# Substitutions in a minibinder against an HD domain-containing protein

Target, an HD domain-containing protein from the Terrabacteria group: MRYPTIEEAEKLLNEAAEMNPGEWVAHNQVAALCANIIAGSCPGMDEKKAYVLGLLHDIGRRFGPGDLKHTLDGYKFMLEMGFEESARICLTHSFPFKDIHSYNGQNDCQAKEAGFLKSYIAAVEYDEYDKLIQLCDLMAYPSGPCAMEKKLVEVVMKKGFSEITIPKWEEYFKIKRFFEEKANCTLDELFK

Starting binder, 64 residues: MPYYPTKEEADRLFEALEVASERGKDGPEAILEALRKGKGPESKEKFRKNLRLLLEVFEEIERQ

Predicted complex (target, then binder):
């Protein structure tokens, strides 16, 4: 599995920040920090890999403003560079629940692209790094880490409570429980 | 159509989720099951029913 070094990943993010400045850059930096901290407390995980995967999960935003399309743009970009695992994270980080309609935003993809994404997430088996970045994406305000539960409610305030809300929450709570058991402590303890 | 909670409803929901999460592995699942039992067509009434069920689960967790 291939992903950038820390130095390569930071260079890529800095270039993306010049192309499309915004709070998404700080958000990705916070997600990388969260992923590094959690992975560092989990036996058998690689905290440097976790940092890099978190840092680049929204790298598709380098191509300008977008909603769902940023996942596909990131996937294509990282895949062309030979970074297959970072490319995978670009697609999977938004789908703890494997339904394209569970995305928090607009589907601004062409039909063929949306079809590809739907097929991809249906077929993939998530590993611990997919789950880690799904969790860290949720926890990462540009200003710093926040509790998962606060973010879950904030999303409901902004996007509404719908039929996909509970299935999506169920997956996030499973992921939180998985990492708290693996780390043998709570996320609150890790981030105090 | 999605239901958009009021700030008061959202604050209550946040408190319920936070307490359930702190009470260990059974707390979040009990809350999610209570939310699921409140299923029905729409919207504001469904959300308020779910919030009441959450409050009942929250009280049960506090009694442990």
């Amino acid at each position: 599995m291939r992903y950038p070094t820390i130095e390569e990943a930071e260079k890529l993010l800095n270039e993306a920040a010049e192309m499309n400045p915004g709070e998404w850059v700080a958000h990705n930096q916070v997600a990388a920090l969260c992923a590094n901290i959690i992975a560092g407390s989990c036996p058998g995980m690689d905290e440097k890999k976790a940092y890099v995967l978190g840092l680049l999960h929204d790298i598709g935003r380098r191509f300008g403003p977008g909603d769902l399309k940023h996942t596909l743009d990131g996937y294509k970009f990282m895949l062309e560079m030979g970074f297959e695992e970072s490319a995978r994270i670009c697609l999977t980080h938004s789908f703890p629940f494997k339904d394209i309609h569970s995305y928090n935003g607009q589907n601004d993809c062409q039909a063929k692209e949306a079809g590809f994404l739907k097929s991809y997430i249906a077929a993939v088996e998530y590993d611990e790094y997919d789950k880690l970045i799904q969790l860290c994406d949720l926890m990462a305000y540009p200003s710093g880490p926040c509790a998962m539960e606060k973010k879950l409610v904030e999303v409901v305030m902004k996007k509404g409570f719908s039929e996909i809300t509970i299935p999506k929450w169920e997956e996030y709570f499973k992921i939180k429980r998985f990492f708290e058991e693996k780390a043998n402590c709570t996320l609150d303890e890790l981030f105090k | 159509m999605p239901y958009y909670p009021t700030k008061e409803e959202a604050d209550r929901l946040f408190e319920a989720l936070e307490v359930a999460s702190e009470r260990g592995k059974d707390g979040p699942e009990a809350i999610l099951e209570a939310l699921r039992k409140g299923k029905g067509p729409e919207s504001k009434e469904k959300f308020r029913k779910n919030l009441r069920l959450l409050l009942e689960v929250f009280e049960e967790i506090e009694r442990q």

The site is a mostly helical patch of the target, running from E149 to D188, with a loop at G160 to E163. It offers nonpolar side chains (V153, V156, M157, F161, I166, W169, F173) among charged ones such as E149, E170 and R177. The binder meets it with an N-terminal loop and three helices. Throughout, residues numbered up to 64 are the binder's, and higher numbers are the target's.

Nothing here comes from a binding experiment; every structure and outcome is a prediction. Each design is built from, and compared with, the best one so far, which I call the working design.

## K to R at position 25

Modeling suggests that the binder retains about the same affinity with K to R at position 25. K25 sits in the loop before helix 2 and leans against the target's R177. Arginine keeps that contact and brings its own positive charge close to R177. One long cationic side chain seems about as useful here as the other, and K25 stays.

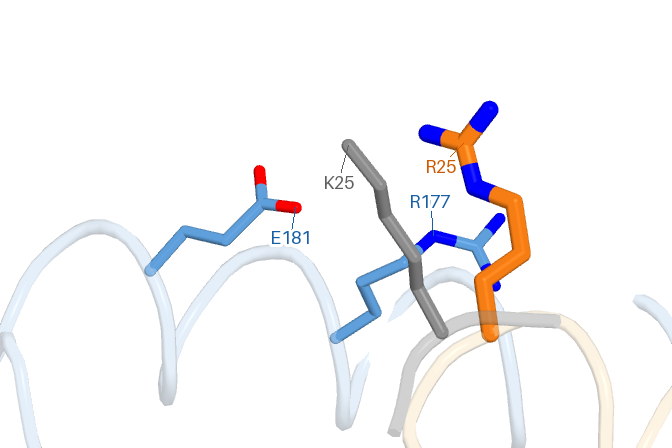
K to R at position 25 near target R177 and E181, with the old side chain gray, the new one orange and target residues blue. In every panel, a dashed line is a polar contact in that particular model; the description keeps to bonds found in a majority of the models.

## Y to Q at position 4

Predicted binding worsens with Y to Q at position 4. In the N-terminal loop, Y4 lies along target K158, K159 and G160 and hydrogen bonds to the backbone of K159. The variant cannot be placed reliably, so its contacts are unknown. Glutamine can hydrogen bond too, but it lacks the broad, flat ring that probably suits this stretch. Y4 is kept.

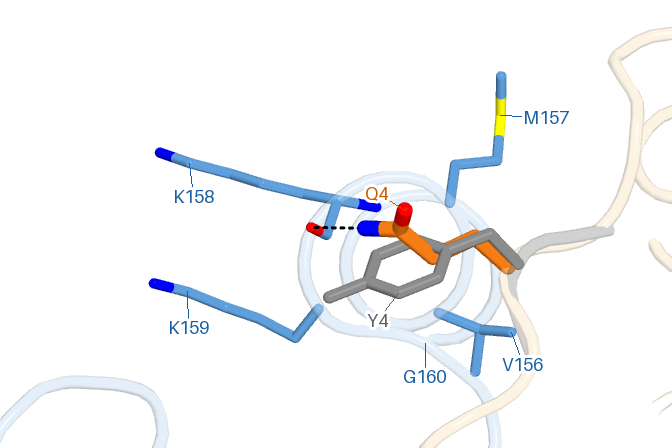
Y to Q at position 4, beside target residues V156 through G160.

## A to E at position 10 and F to E at position 47

The way I read the prediction, A to E at position 10 with F to E at position 47 is a loss for binding. A10 in helix 1 rests against target M157, and F47 in helix 3 against F161. No dependable binding mode emerges for the variant. Both substitutions put a carboxylate where a nonpolar partner sat, which likely costs desolvation energy, but I can't divide the blame. Neither is carried forward.

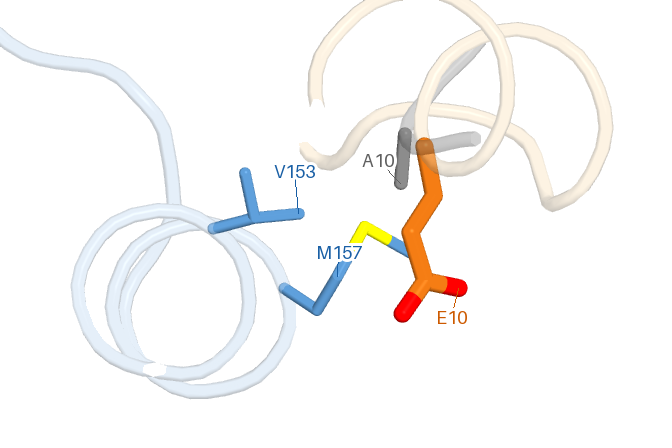
A to E at position 10, with target V153 and M157.

## E to P at position 18

For E to P at position 18, the computed verdict is strongly destabilizing for binding. E18 only grazes target E149, so its contacts hardly explain the result, and the variant's placement is uncertain. The backbone is the likelier cause. Proline lacks the amide hydrogen a helix needs, and it could distort helix 1 right beside the interface residue L17. E18 stays.

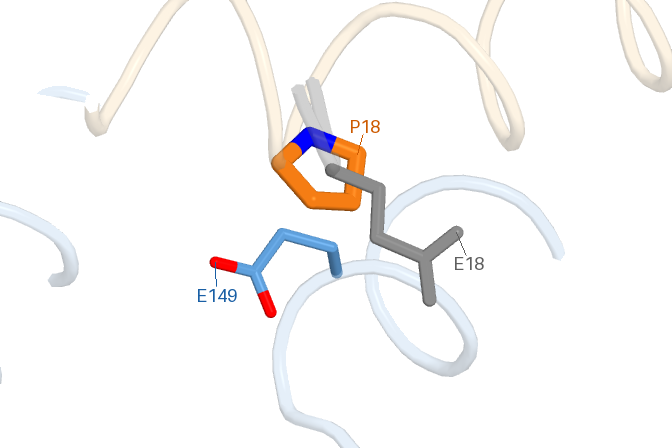
E to P at position 18, with target E149.

## F to N at position 14 and L to Q at position 17

Expected affinity after F to N at position 14 and L to Q at position 17 stands far below that of the working design. These residues share a face of helix 1. F14 covers target E149 and K150, while L17 reaches E149, W169 and F173. With the two amides, the model finds no convincing complex.

Charged residues such as glutamate and lysine also have hydrocarbon stems, and I infer that this face needs nonpolar bulk to cover those stems and the nearby rings. The individual effects are not separated, and both substitutions are dropped.

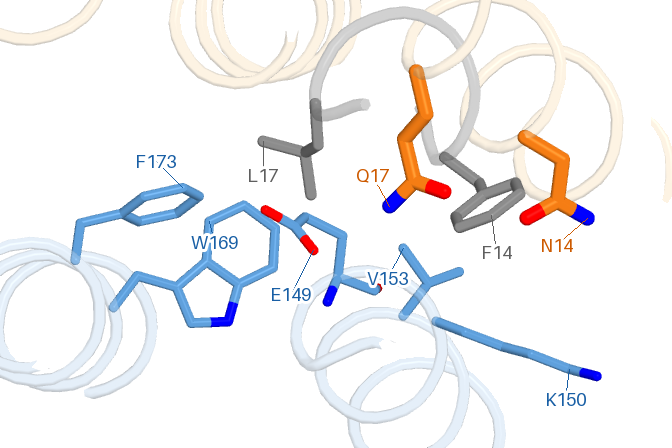
F to N at position 14 and L to Q at position 17, with the variant laid onto the earlier pose near target E149, K150, V153, W169 and F173.

## N to F at position 50

According to the prediction, the variant with N to F at position 50 binds better than the working design. N50, in helix 3, makes only glancing contact with target F161, whereas phenylalanine sits against W169. An aromatic ring is a natural partner for that indole and plausibly fills space that asparagine leaves open.

The surroundings adjust as well. I31 and L32 gain contact with target F173, and L32 also reaches K174. Meanwhile L13 leaves W169, K25 leaves R177 and P28 leaves F173, so the benefit may partly reflect wider repacking. F50 joins the working design.

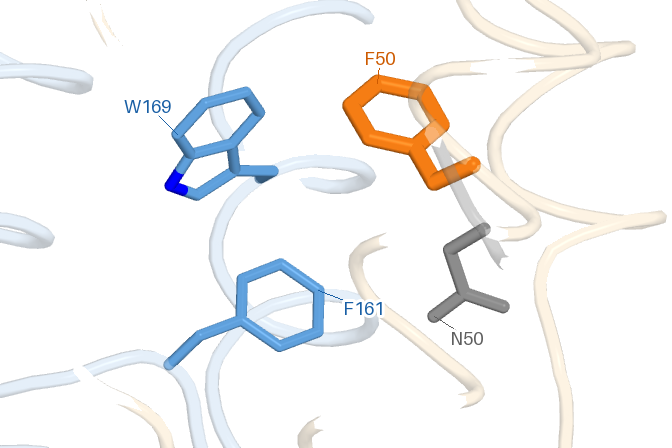
N to F at position 50, with target F161 and W169.

## L to V at position 13

Modeling suggests that the binder loses much of its affinity upon L to V at position 13. L13 in helix 1 touches target V153, and the valine variant has no trustworthy docked position. Valine is still hydrophobic, but it is shorter, and its β-branching suits helices less well. Lost reach or poorer packing within the binder could explain why so small a change costs so much. L13 remains.

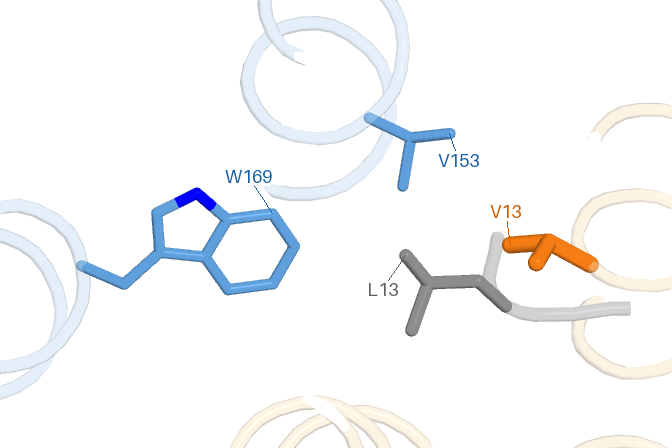
L to V at position 13, with target V153 and W169.

## L to H at position 32

Computed binding worsens sharply with L to H at position 32. From helix 2, L32 nestles among target E170, F173 and K174. Histidine keeps only a faint touch on E170, and the binder moves, bringing P41 against F161. A flat, polar imidazole seems a poor match for a niche formed by a phenyl ring and two side-chain stems. The leucine is retained.

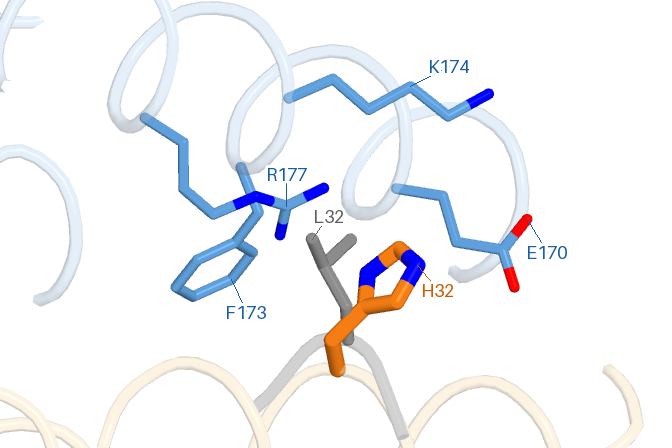
L to H at position 32, with target E170, F173, K174 and R177.

## L to R at position 35

As I see the prediction, L to R at position 35 is a large loss for binding. L35, one turn further along helix 2, fits against target I166, W169 and E170. Arginine could in principle pair with E170, but the variant yields no reliable arrangement. It probably forces a long, charged side chain into a largely nonpolar space. The substitution is discarded.

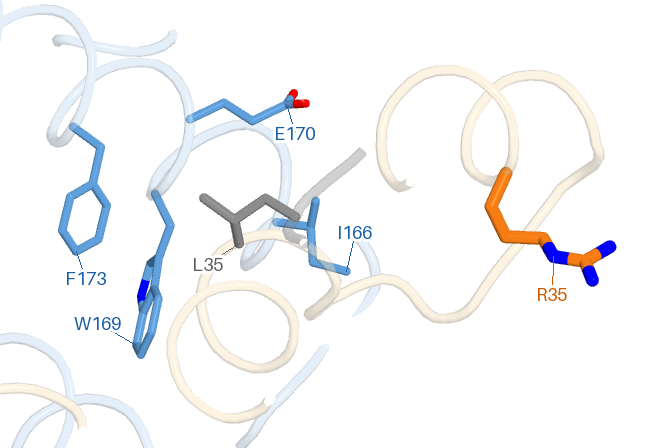
L to R at position 35, with the variant laid onto the earlier pose near target I166, W169, E170 and F173.

## K to Q at position 46 and F to H at position 47

The modeled verdict on K to Q at position 46 with F to H at position 47 is destabilizing for binding. In helix 3, K46 brushes target F161 and E163, and F47 lies against F161. Neither replacement holds a consistent contact with the target.

The binder resettles, with L13 meeting W169, L17 meeting F173 and L54 meeting F161. It gives up the contacts of P2 with S162, F14 with V153 and I31 with F173. I suspect the lost phenyl ring, since both designs that replace F47 fare worse, but each also changes a second residue. K46 and F47 stay.

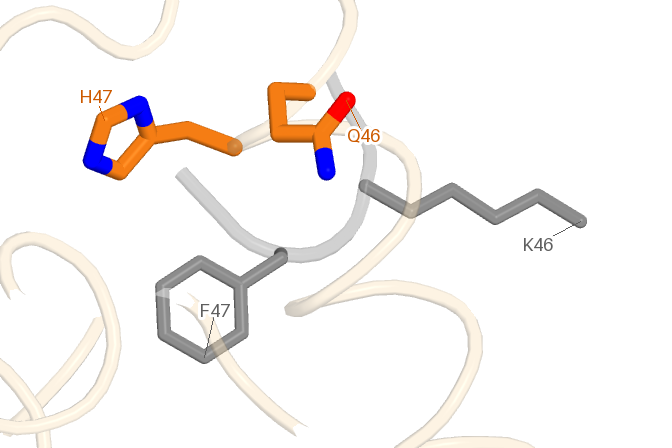
K to Q at position 46 and F to H at position 47, with the old binder laid onto the new pose and no target residue close enough to draw.

## K to P at position 25

Predicted affinity after K to P at position 25 stands above that of the working design. By now K25 has no lasting contact with the target, and proline makes none either. The one contact gained is a salt bridge from R36 to target E170.

Proline may stiffen the loop and help position helix 2, which neither lysine nor arginine would do. Here it also avoids the mid-helix penalty it likely pays at position 18. That is an inference, since the local contacts offer no explanation. P25 is carried forward.

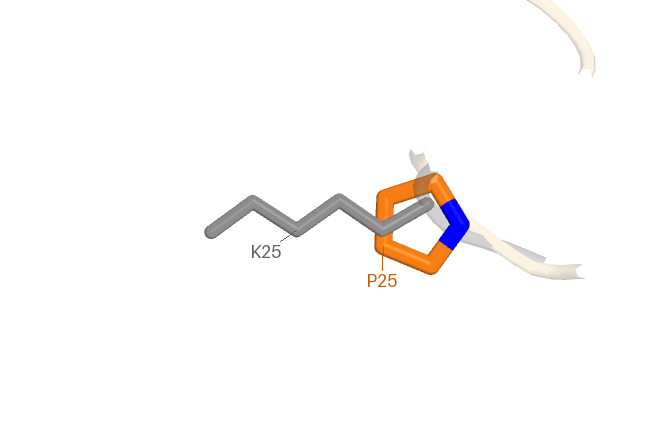
K to P at position 25, with no target residue close enough to draw.

## G to A at position 38 and K to R at position 39

The variant with G to A at position 38 and K to R at position 39 is predicted to bind far better than the working design. Both lie in the loop after helix 2. Alanine, like glycine, just skims target I166, and neither residue at position 39 engages the target consistently. Elsewhere, P28 gains contact with R177, and the salt bridge from R36 to E170 disappears.

These contacts don't account for so large a gain. Alanine may restrict a flexible loop, but neither substitution is tested alone. Both enter the working design.

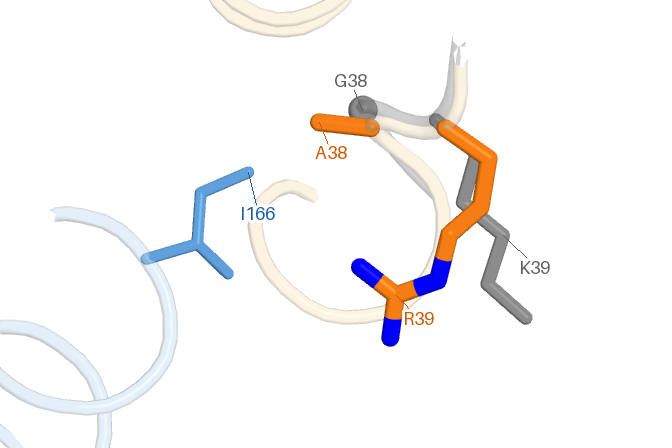
G to A at position 38 and K to R at position 39, with target I166.

## E to D at position 29

Modeling suggests that affinity is essentially unchanged upon E to D at position 29. E29 in helix 2 forms a salt bridge with target R177, and aspartate forms it too, despite being one methylene shorter. The pairing apparently tolerates either length. With no clear gain, E29 stays.

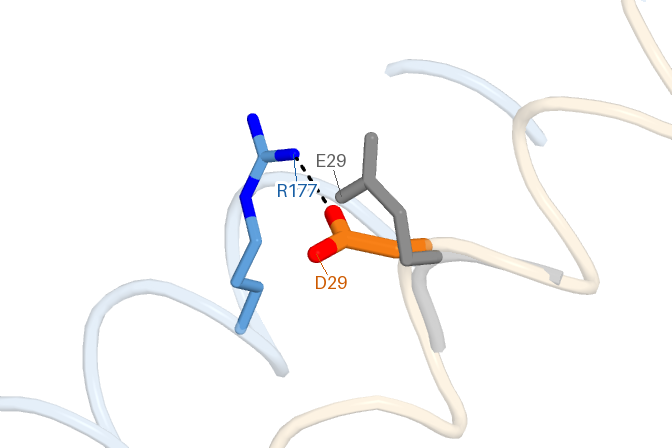
E to D at position 29, with target R177.

## L to M at position 35

Binding is expected to worsen with L to M at position 35. Methionine keeps leucine's contacts with target I166, W169 and E170 and adds F173. L13 also gains W169 and F50 gains I166, while P28 loses R177 and K46 loses I166.

Touching more residues need not mean a better fit. Methionine preserves the nonpolar character, which may be why its penalty is milder than arginine's, but leucine's compact, branched shape seems to suit the space better than either long chain. L35 is kept.

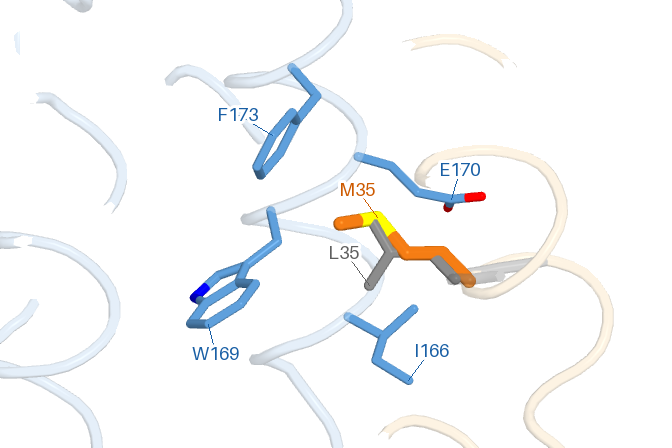
L to M at position 35, with target I166, W169, E170 and F173.

## E to K at position 18 and F to D at position 50

My reading of the prediction is that E to K at position 18 with F to D at position 50 is a major loss for binding. E18 has no persistent target contact, while K18 leans on E149 and forms a salt bridge with D188. D50, however, loses phenylalanine's contact with W169 and finds no stable replacement.

The binder shifts. L13 and L32 pick up W169, and P28 trades R177 for F173. I31 loses F173, and Y4 loses its hydrogen bond to the K159 backbone. Given the earlier benefit of F50, losing that ring is the likely main cause, though the effect of K18 alone is unknown. Neither substitution is adopted.

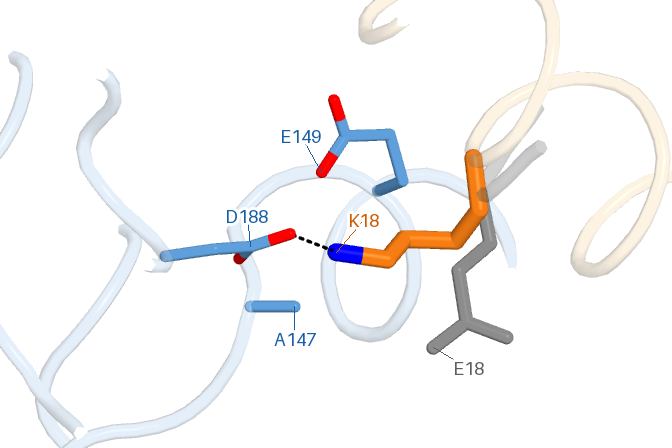
E to K at position 18, with target A147, E149 and D188.

## The resulting binder

The best design overall carries K to P at position 25, G to A at position 38, K to R at position 39 and N to F at position 50. It is predicted to bind far better than the starting binder, with a confidently modeled interface.

Final sequence: MPYYPTKEEADRLFEALEVASERGPDGPEAILEALRKARGPESKEKFRKFLRLLLEVFEEIERQ

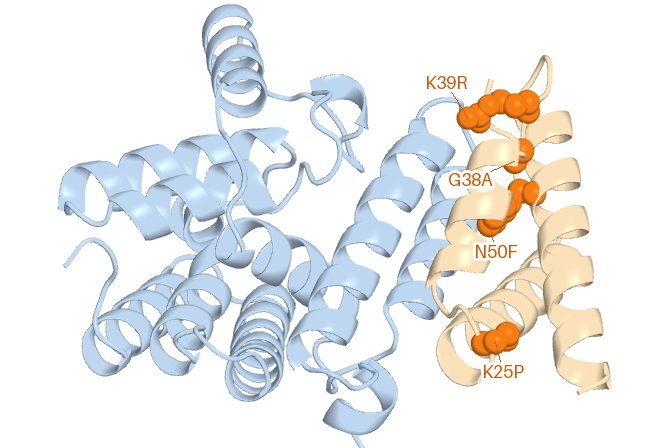
The whole final complex, with the target pale blue, the binder pale orange and the side chains that differ from the start as orange spheres.

## What this target wants from a binder

The predictions favor well-fitted nonpolar side chains at the center of the interface. That means leucine at position 13 against target V153, at 32 against E170, F173 and K174, and at 35 against I166, W169 and E170. They also favor phenylalanine at 50 against W169 and tyrosine at 4 along K159 and G160. A10, F14, L17 and F47 appear worth keeping too, though they are only changed in pairs.

Polar contacts complete the modeled interface. Y3 and S43 hydrogen bond to the backbone of target F161, S21 bonds to E149, and K46 pairs with E163, although none of these is tested alone. Opposite R177, either acidic residue serves at position 29. In the binder's loops, the predictions favor P25 and the pairing of A38 with R39, even though these barely engage the target.

The changes to avoid, on this computed evidence, are polar or charged residues on the nonpolar face, proline within helix 1, and even the conservative-looking valine at 13 or methionine at 35. An added salt bridge should not be expected to make up for lost aromatic packing.